How does an antibody grip a surface where acidic and basic side chains lie among prolines and exposed hydrocarbon? A charge that suits one spot may be repelled at the next, and each nonpolar patch needs a partner of fitting shape. Our target, a KTSC domain-containing protein, poses this problem across its strands, loops and helices.

Target sequence: MLRQLVNSRSLQSVGYDPRPGILEIEFTNGSVYQYLDVPETVYQELMAAPSHGTYFREQIRDRYPHRKAG

Starting antibody Fv: VH: QVQLQESGPGLVKPSETLSLTCTVSGGSVSSYQLSWIRQPPGKGLEWIGYIDQGEYTKYNPSLKSRVTISVDTAKNQFSLNLNSVTAADTAVYYCARKGKDYNEESTTSTGLAVWGQGTPVTVSS VL: DIVMTQSPLSLPVTPGEPASMSCRSSQSLPDYYDGIFLDWYLQKPGQSPQLLIYLASKRASGVSDRFSGSGSGTNFTLKISRVEAEDVGVYYCMQLYEYPRTFGPGTKVDIK

Predicted complex (target, then binder):
Amino acid sequence: MLRQLVNSRSLQSVGYDPRPGILEIEFTNGSVYQYLDVPETVYQELMAAPSHGTYFREQIRDRYPHRKAG
Amino acid sequence: QVQLQESGPGLVKPSETLSLTCTVSGGSVSSYQLSWIRQPPGKGLEWIGYIDQGEYTKYNPSLKSRVTISVDTAKNQFSLNLNSVTAADTAVYYCARKGKDYNEESTTSTGLAVWGQGTPVTVSS
Amino acid sequence: DIVMTQSPLSLPVTPGEPASMSCRSSQSLPDYYDGIFLDWYLQKPGQSPQLLIYLASKRASGVSDRFSGSGSGTNFTLKISRVEAEDVGVYYCMQLYEYPRTFGPGTKVDIK
Repeated sequence: MLRQLVNSRSLQSVGYDPRPGILEIEFTNGSVYQYLDVPETVYQELMAAPSHGTYFREQIRDRYPHRKAG
Repeated sequence: QVQLQESGPGLVKPSETLSLTCTVSGGSVSSYQLSWIRQPPGKGLEWIGYIDQGEYTKYNPSLKSRVTISVDTAKNQFSLNLNSVTAADTAVYYCARKGKDYNEESTTSTGLAVWGQGTPVTVSS
Repeated sequence: DIVMTQSPLSLPVTPGEPASMSCRSSQSLPDYYDGIFLDWYLQKPGQSPQLLIYLASKRASGVSDRFSGSGSGTNFTLKISRVEAEDVGVYYCMQLYEYPRTFGPGTKVDIK
């Protein structure tokens, strides 16, 4: 999945594939997680948020099923 | 242990609305993606759609104009409404939920790990 | 929509012997870090479906290690190393890469 670099202390890059609804996040510690069945509007809100890290922790981390991908 | 139970009328007349409810026990409706699947007699499975904890929905385009999925967090239930039914809507209807890994929070099954028993619905005059 | 096909549609088996069935998708299912969004479900007679395999190759909790899944691209395989009488039923594959989610038509496994 293609990811974009973001300006965040905790998130390194963010990718999204709307076909499966998969949000892929590389963290600054090098780990990669996939969040499943994420609506495209949630991805758009994450990318538009003043703080990507705060939005992720509040709206994504504990709301969507996930797996570690790398 | 999470369990799902479908309920609703077994017989619906053509052109009316099919309304089904899935009751969740041993877990919360507000934490997981909740799906409806149906199976016509002697046939395979058809995905209807889901609702998530943010109440975002996704529907099969073949049913989109007729289907609504909703959640009632106070009753720990989610529901299927299918308008304007025909004989083609005769099926067993299942509710299902994405699985949760019992080990650490870092791993979750991506599949529909928990299914209700199914409820048969006949559309007939 | 991604069309899923399965072969054979009917699979007579003998207890104690291996069995194999296949599932094909009308378009390639991408690999996301050793995970392809393809599931296998077993529906035993008179029961609801149960998850056997997710991410093409991972066994669901409580599923016997006699079951294994494999494949990539458009071709996927479910194998049973030693068939038992309780394995009778219809096996469905399901793709979770694209909406709508779609199932294959099923492979009915019966004892000879």

HC and LC mark the antibody's heavy and light chains, each numbered sequentially; residues without a prefix belong to the target. All structures and binding effects here come from computation, not experiment.

At the start, HC Q33, HC K98 and LC R101 surround the loop residue D37. HC Y56 covers P39 and V42, while light-chain aromatics meet R19, P20 and I22. Each mutant is built on the running best and compared with it.

Problem. What happens if we combine HC Q53->Y, HC T110->M and LC Y99->Q?

Solution. Predicted affinity is about the same, so we keep the starting design. In CDR-H2, the tyrosine preserves glutamine's hydrogen bond to the R63 backbone and also reaches Y64. The methionine rests against L36, which threonine only grazed, while LC Q99 gives up faint contacts around P18 to P20. Gains and losses may cancel.

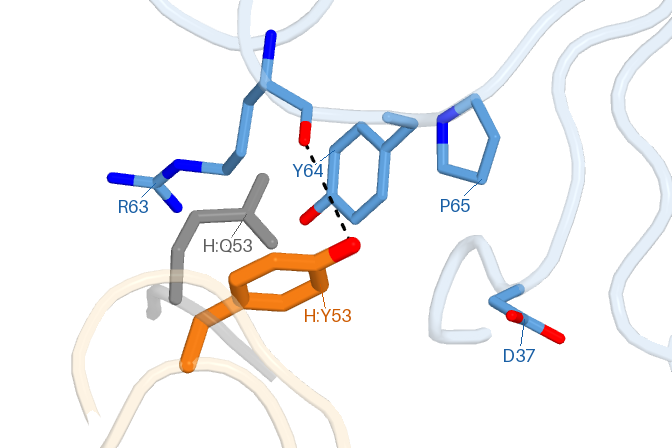
HC Q53->Y near D37, R63, Y64 and P65, with the old side chain gray, the new one orange and target residues blue. Here and below, any dashes link polar atoms that lie close in one sampled model; only those that persist from model to model count as bonds in the text.

Problem. How does LC R101->H, in CDR-L3, fare?

Solution. It is disfavored by the calculation. Arginine forms a salt bridge with D37; with histidine, the complex cannot be placed reliably. A shorter, mostly neutral side chain may be unable to span the gap to the target.

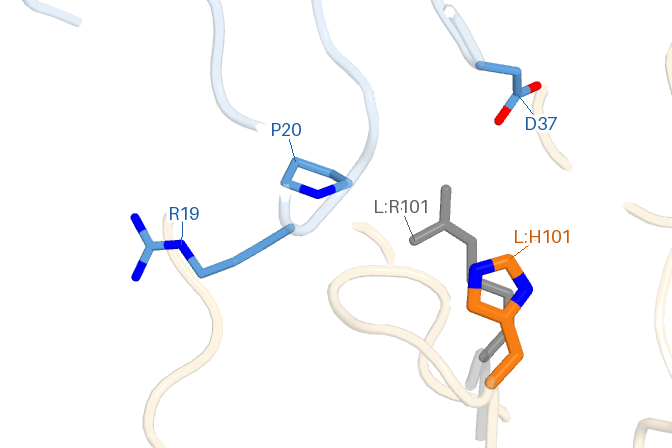
LC R101->H beside R19, P20 and D37.

Problem. What about HC Q33->R, in CDR-H1?

Solution. Predicted binding is essentially unchanged, and glutamine stays. Arginine still lies against D37 and trades a hydrogen bond for a salt bridge. With other cations already serving that carboxylate, another may add little.

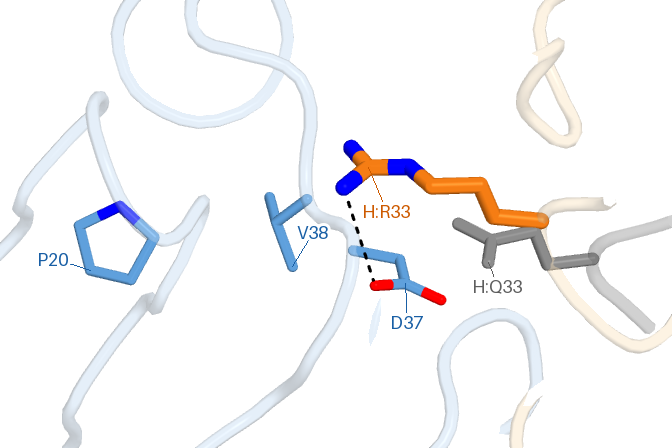
HC Q33->R with P20, D37 and V38.

Problem. Does LC L96->F, in CDR-L3, make a difference?

Solution. The mutant ties with the running best in silico and is set aside. Leucine just brushes P20, and the larger ring finds no lasting partner. A new backbone hydrogen bond from LC Y33 to R67 brings no evident benefit.

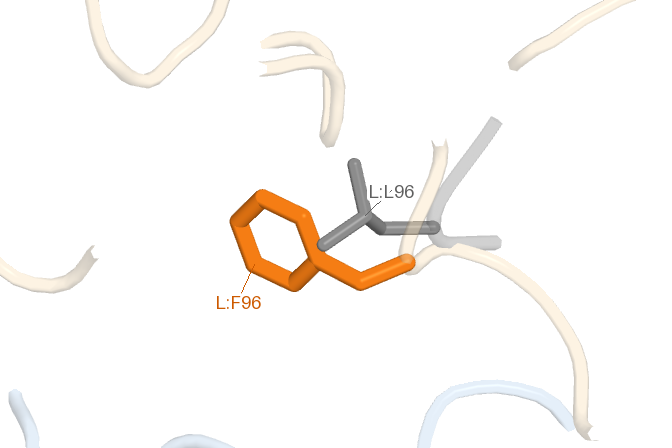
LC L96->F, with no target residue close enough to draw.

Problem. Where do HC D52->Y, HC Y56->T and LC Y97->P take us together?

Solution. Predicted affinity is far lower, and no dependable binding geometry emerges. The substitutions remove the ring covering P39 and V42 and the tyrosine that lies along R19 and P20, hydrogen-bonding to R19. They also add bulk where HC D52 skims D37, P39 and Y64. Any of these could be responsible.

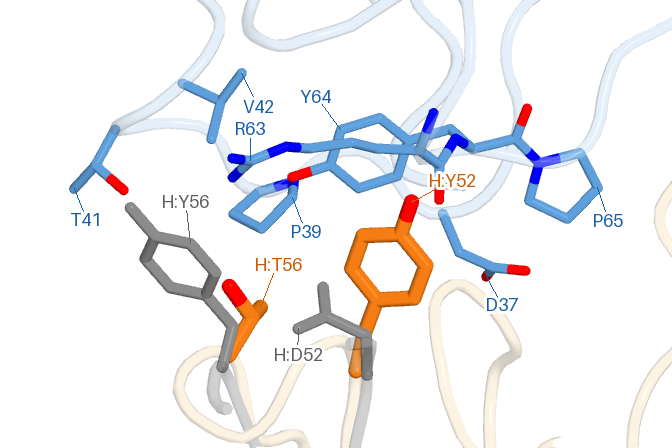
HC D52->Y and HC Y56->T, overlaid on the earlier design's pose, near D37, P39, T41, V42, R63, Y64 and P65.

Problem. What should we expect of HC E104->G, in CDR-H3?

Solution. It is predicted to boost binding and becomes the running best. Neither residue holds a steady contact with the target, but HC Y56 gains a hydrogen bond to the helical E45. Removing a charge or freeing the backbone may let the loop settle differently, an indirect effect at most.

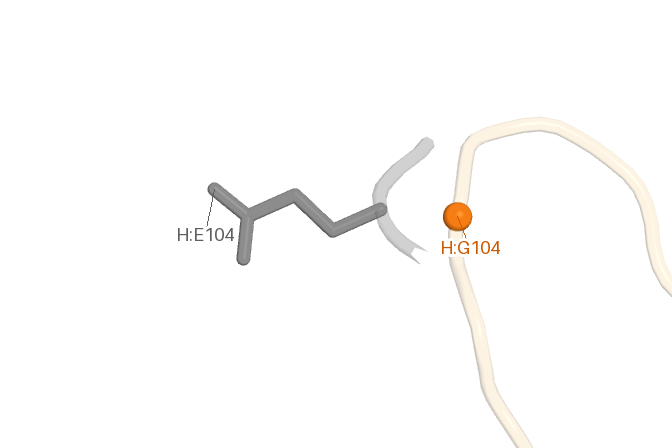
HC E104->G, with no target residue within drawing range.

Problem. With that glycine in place, how does LC Y33->K, in CDR-L1, compare?

Solution. The calculation has no real preference, so tyrosine remains. Its hydrogen bond to E24 and contacts with Q34 and A69 give way to a lysine hydrogen bond with the A69 backbone. Elsewhere, HC Y32 engages D37 and P65 while LC R101 loses its salt bridge, suggesting a roughly even exchange.

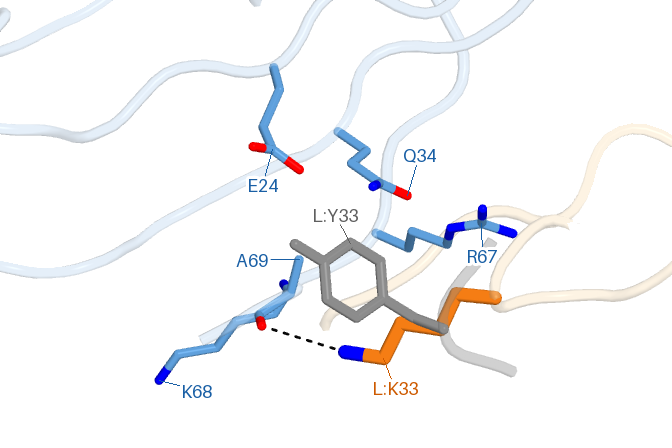
LC Y33->K among E24, Q34, R67, K68 and A69.

Problem. What follows from HC D101->H, HC N103->D and HC T108->I, all in CDR-H3?

Solution. The modelled interface improves, and all three are carried forward. HC positions 101 and 103 have no consistent partner before or after, and HC 108 shifts from grazing H66 to grazing L36. The clearer gain is HC Y32, which now hydrogen-bonds to D37 and lies against it and P65. LC Y33 leaves Q34, and the LC R101 salt bridge disappears, so that bridge is evidently dispensable here. The loop may have reseated, but no single substitution can take the credit.

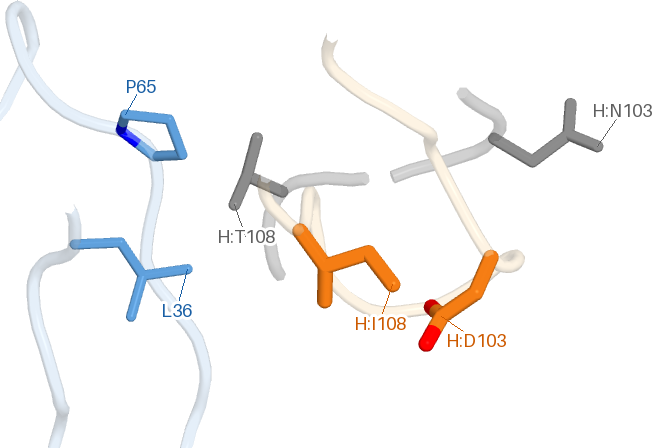
HC T108->I and HC N103->D near L36 and P65.

Problem. How does the same loop respond to HC K100->E?

Solution. This mutant underperforms in silico. Both side chains touch P65, but HC Y32 loses its hold on D37 and P65. Reversing the charge near an acidic target residue plausibly unsettles that arrangement.

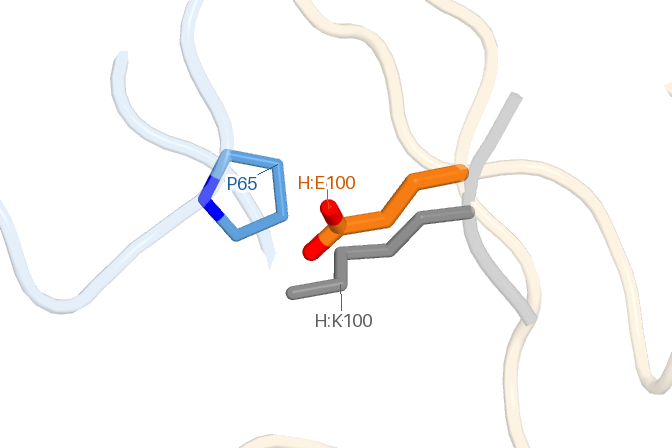
HC K100->E next to P65.

Problem. What does HC Q33->K do?

Solution. Predicted affinity drops sharply. Glutamine sits against D37, whereas the lysine mutant has no trustworthy placement. Since arginine was tolerated here, positive charge alone is a poor explanation. The flat, hydrogen-bonding ends of glutamine and arginine may fit better, or the intervening CDR-H3 changes may matter.

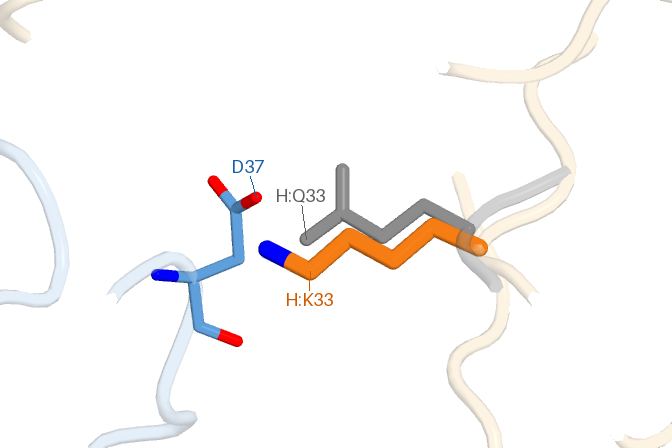
HC Q33->K beside D37.

Problem. What comes of HC Y50->M, HC T107->V and LC D34->R together?

Solution. The modelled interface deteriorates badly. HC 50 stays clear of the target, and valine keeps the main-chain hydrogen bond between HC 107 and H66. LC D34, however, had a salt bridge with R67, and arginine there makes no stable contact, as like charges would suggest. HC Y56 also loses T41, V42 and E45. The charge reversal is a suspect, though it is not tested alone.

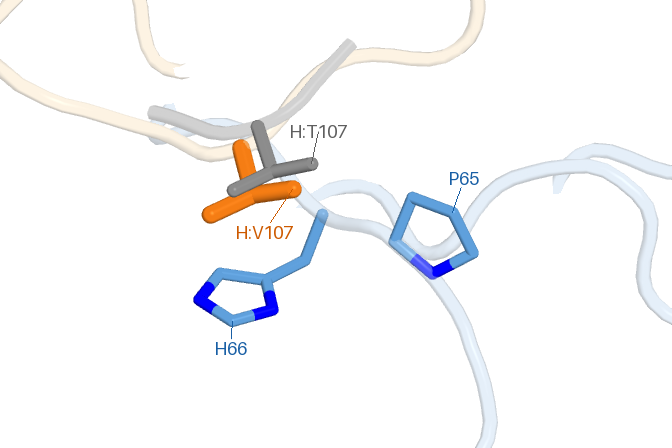
HC T107->V alongside P65 and H66.

Problem. And if we combine HC D52->Y, LC Y33->T and LC D34->R?

Solution. The calculation strongly disfavors this mutant and cannot settle on a bound arrangement. R67 is deprived of both the neighboring LC Y33 ring and its LC D34 charge partner, while tyrosine may crowd the space by P39 and Y64. HC D52->Y and LC D34->R have each now appeared twice in heavy predicted losses, always in company.

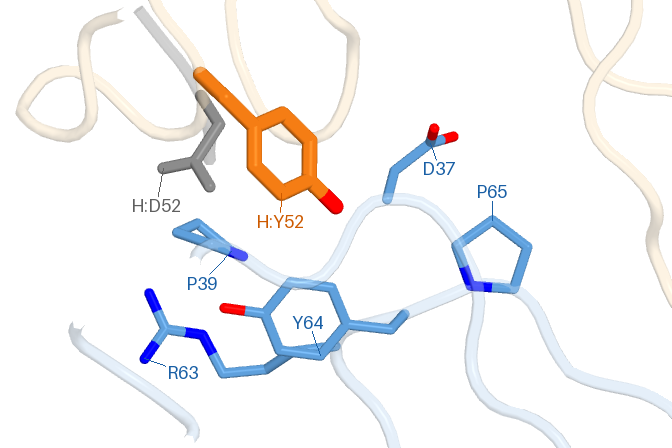
HC D52->Y near D37, P39, R63, Y64 and P65.

Problem. How does HC Q53->I play out?

Solution. It is predicted to diminish binding. Isoleucine touches R63 and Y64, and HC D52 gains contact with P39, but the hydrogen bond to the R63 backbone is gone. Glutamine and tyrosine both supply that bond, so a polar tip seems to matter more than added hydrocarbon contact.

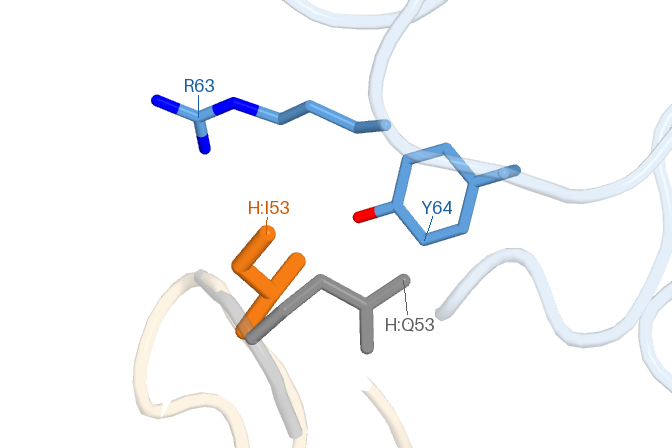
HC Q53->I against R63 and Y64.

Problem. What is the effect of LC D31->Q, in CDR-L1?

Solution. Predicted affinity is much higher, and this is our new running best. Neither side chain engages the target steadily. Next door, LC Y32 now leans against D17, and HC I108 closes onto L36, although LC Y97 releases P20. Removing a negative charge may ease the approach to the acidic D17, but the contacts alone hardly explain so large a gain.

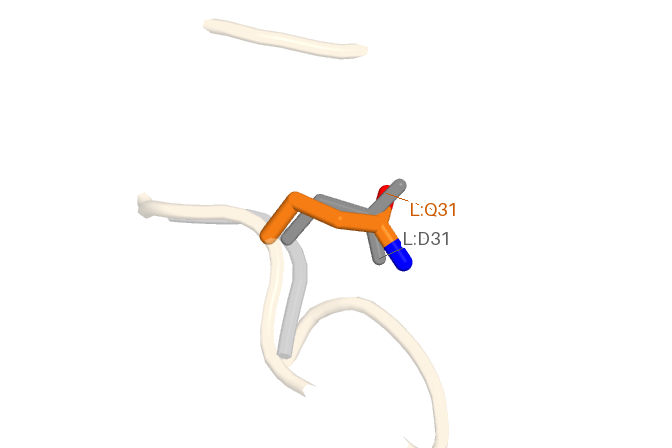
LC D31->Q, with no target residue near enough to show.

Problem. What does HC S106->T, in CDR-H3, change?

Solution. Predicted affinity is lower, so serine stays. Both residues touch R67, and HC T107 gains contact with P65, but the running best's salt bridge from HC D103 to R67 is lost, along with the contact between HC I108 and L36. The extra methyl group may push the loop out of position.

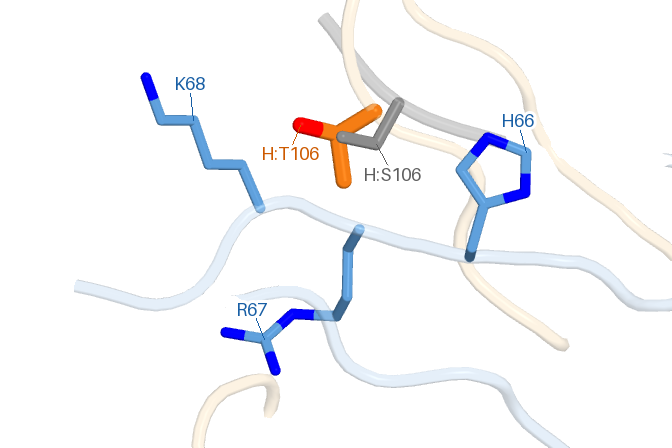
HC S106->T beside H66, R67 and K68.

The best design overall carries HC D101->H, HC N103->D, HC E104->G, HC T108->I and LC D31->Q. It far outperforms the start in silico, and its interface is modelled with confidence.

Final design: VH: QVQLQESGPGLVKPSETLSLTCTVSGGSVSSYQLSWIRQPPGKGLEWIGYIDQGEYTKYNPSLKSRVTISVDTAKNQFSLNLNSVTAADTAVYYCARKGKHYDGESTISTGLAVWGQGTPVTVSS VL: DIVMTQSPLSLPVTPGEPASMSCRSSQSLPQYYDGIFLDWYLQKPGQSPQLLIYLASKRASGVSDRFSGSGSGTNFTLKISRVEAEDVGVYYCMQLYEYPRTFGPGTKVDIK

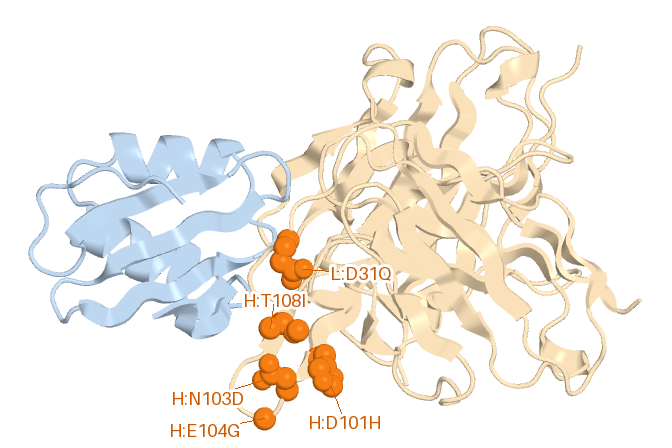
The whole final complex, with the target pale blue, the antibody pale orange and the side chains that differ from the start as orange spheres.

What, then, does this target want? The predictions favor complementary charges at two centers. D37 takes a salt bridge from HC K98 and hydrogen bonds from HC Y32 and HC S109, with HC Q33 alongside. R67 takes carboxylates from HC D103 and LC D34, with a small serine nearby at HC 106.

Around them, the predictions favor aromatics: HC Y56 over P39, T41 and V42, bonding to E45; LC Y32 and LC F37 at P20 and I22; and LC Y97 at R19. L36 accepts the nonpolar HC I108. The R63 backbone suits a hydrogen-bonding side chain at HC 53, while H66 pairs with the main chain of HC 107.

The calculations argue against lysine at HC 33, glutamate at HC 100, histidine at LC 101, isoleucine at HC 53 and threonine at HC 106, and less conclusively against tyrosine at HC 52 or arginine at LC 34. They also favor attention to loop positions just outside the interface, since shedding an acid at HC 104 or LC 31 improves predicted binding without any steady contact of its own.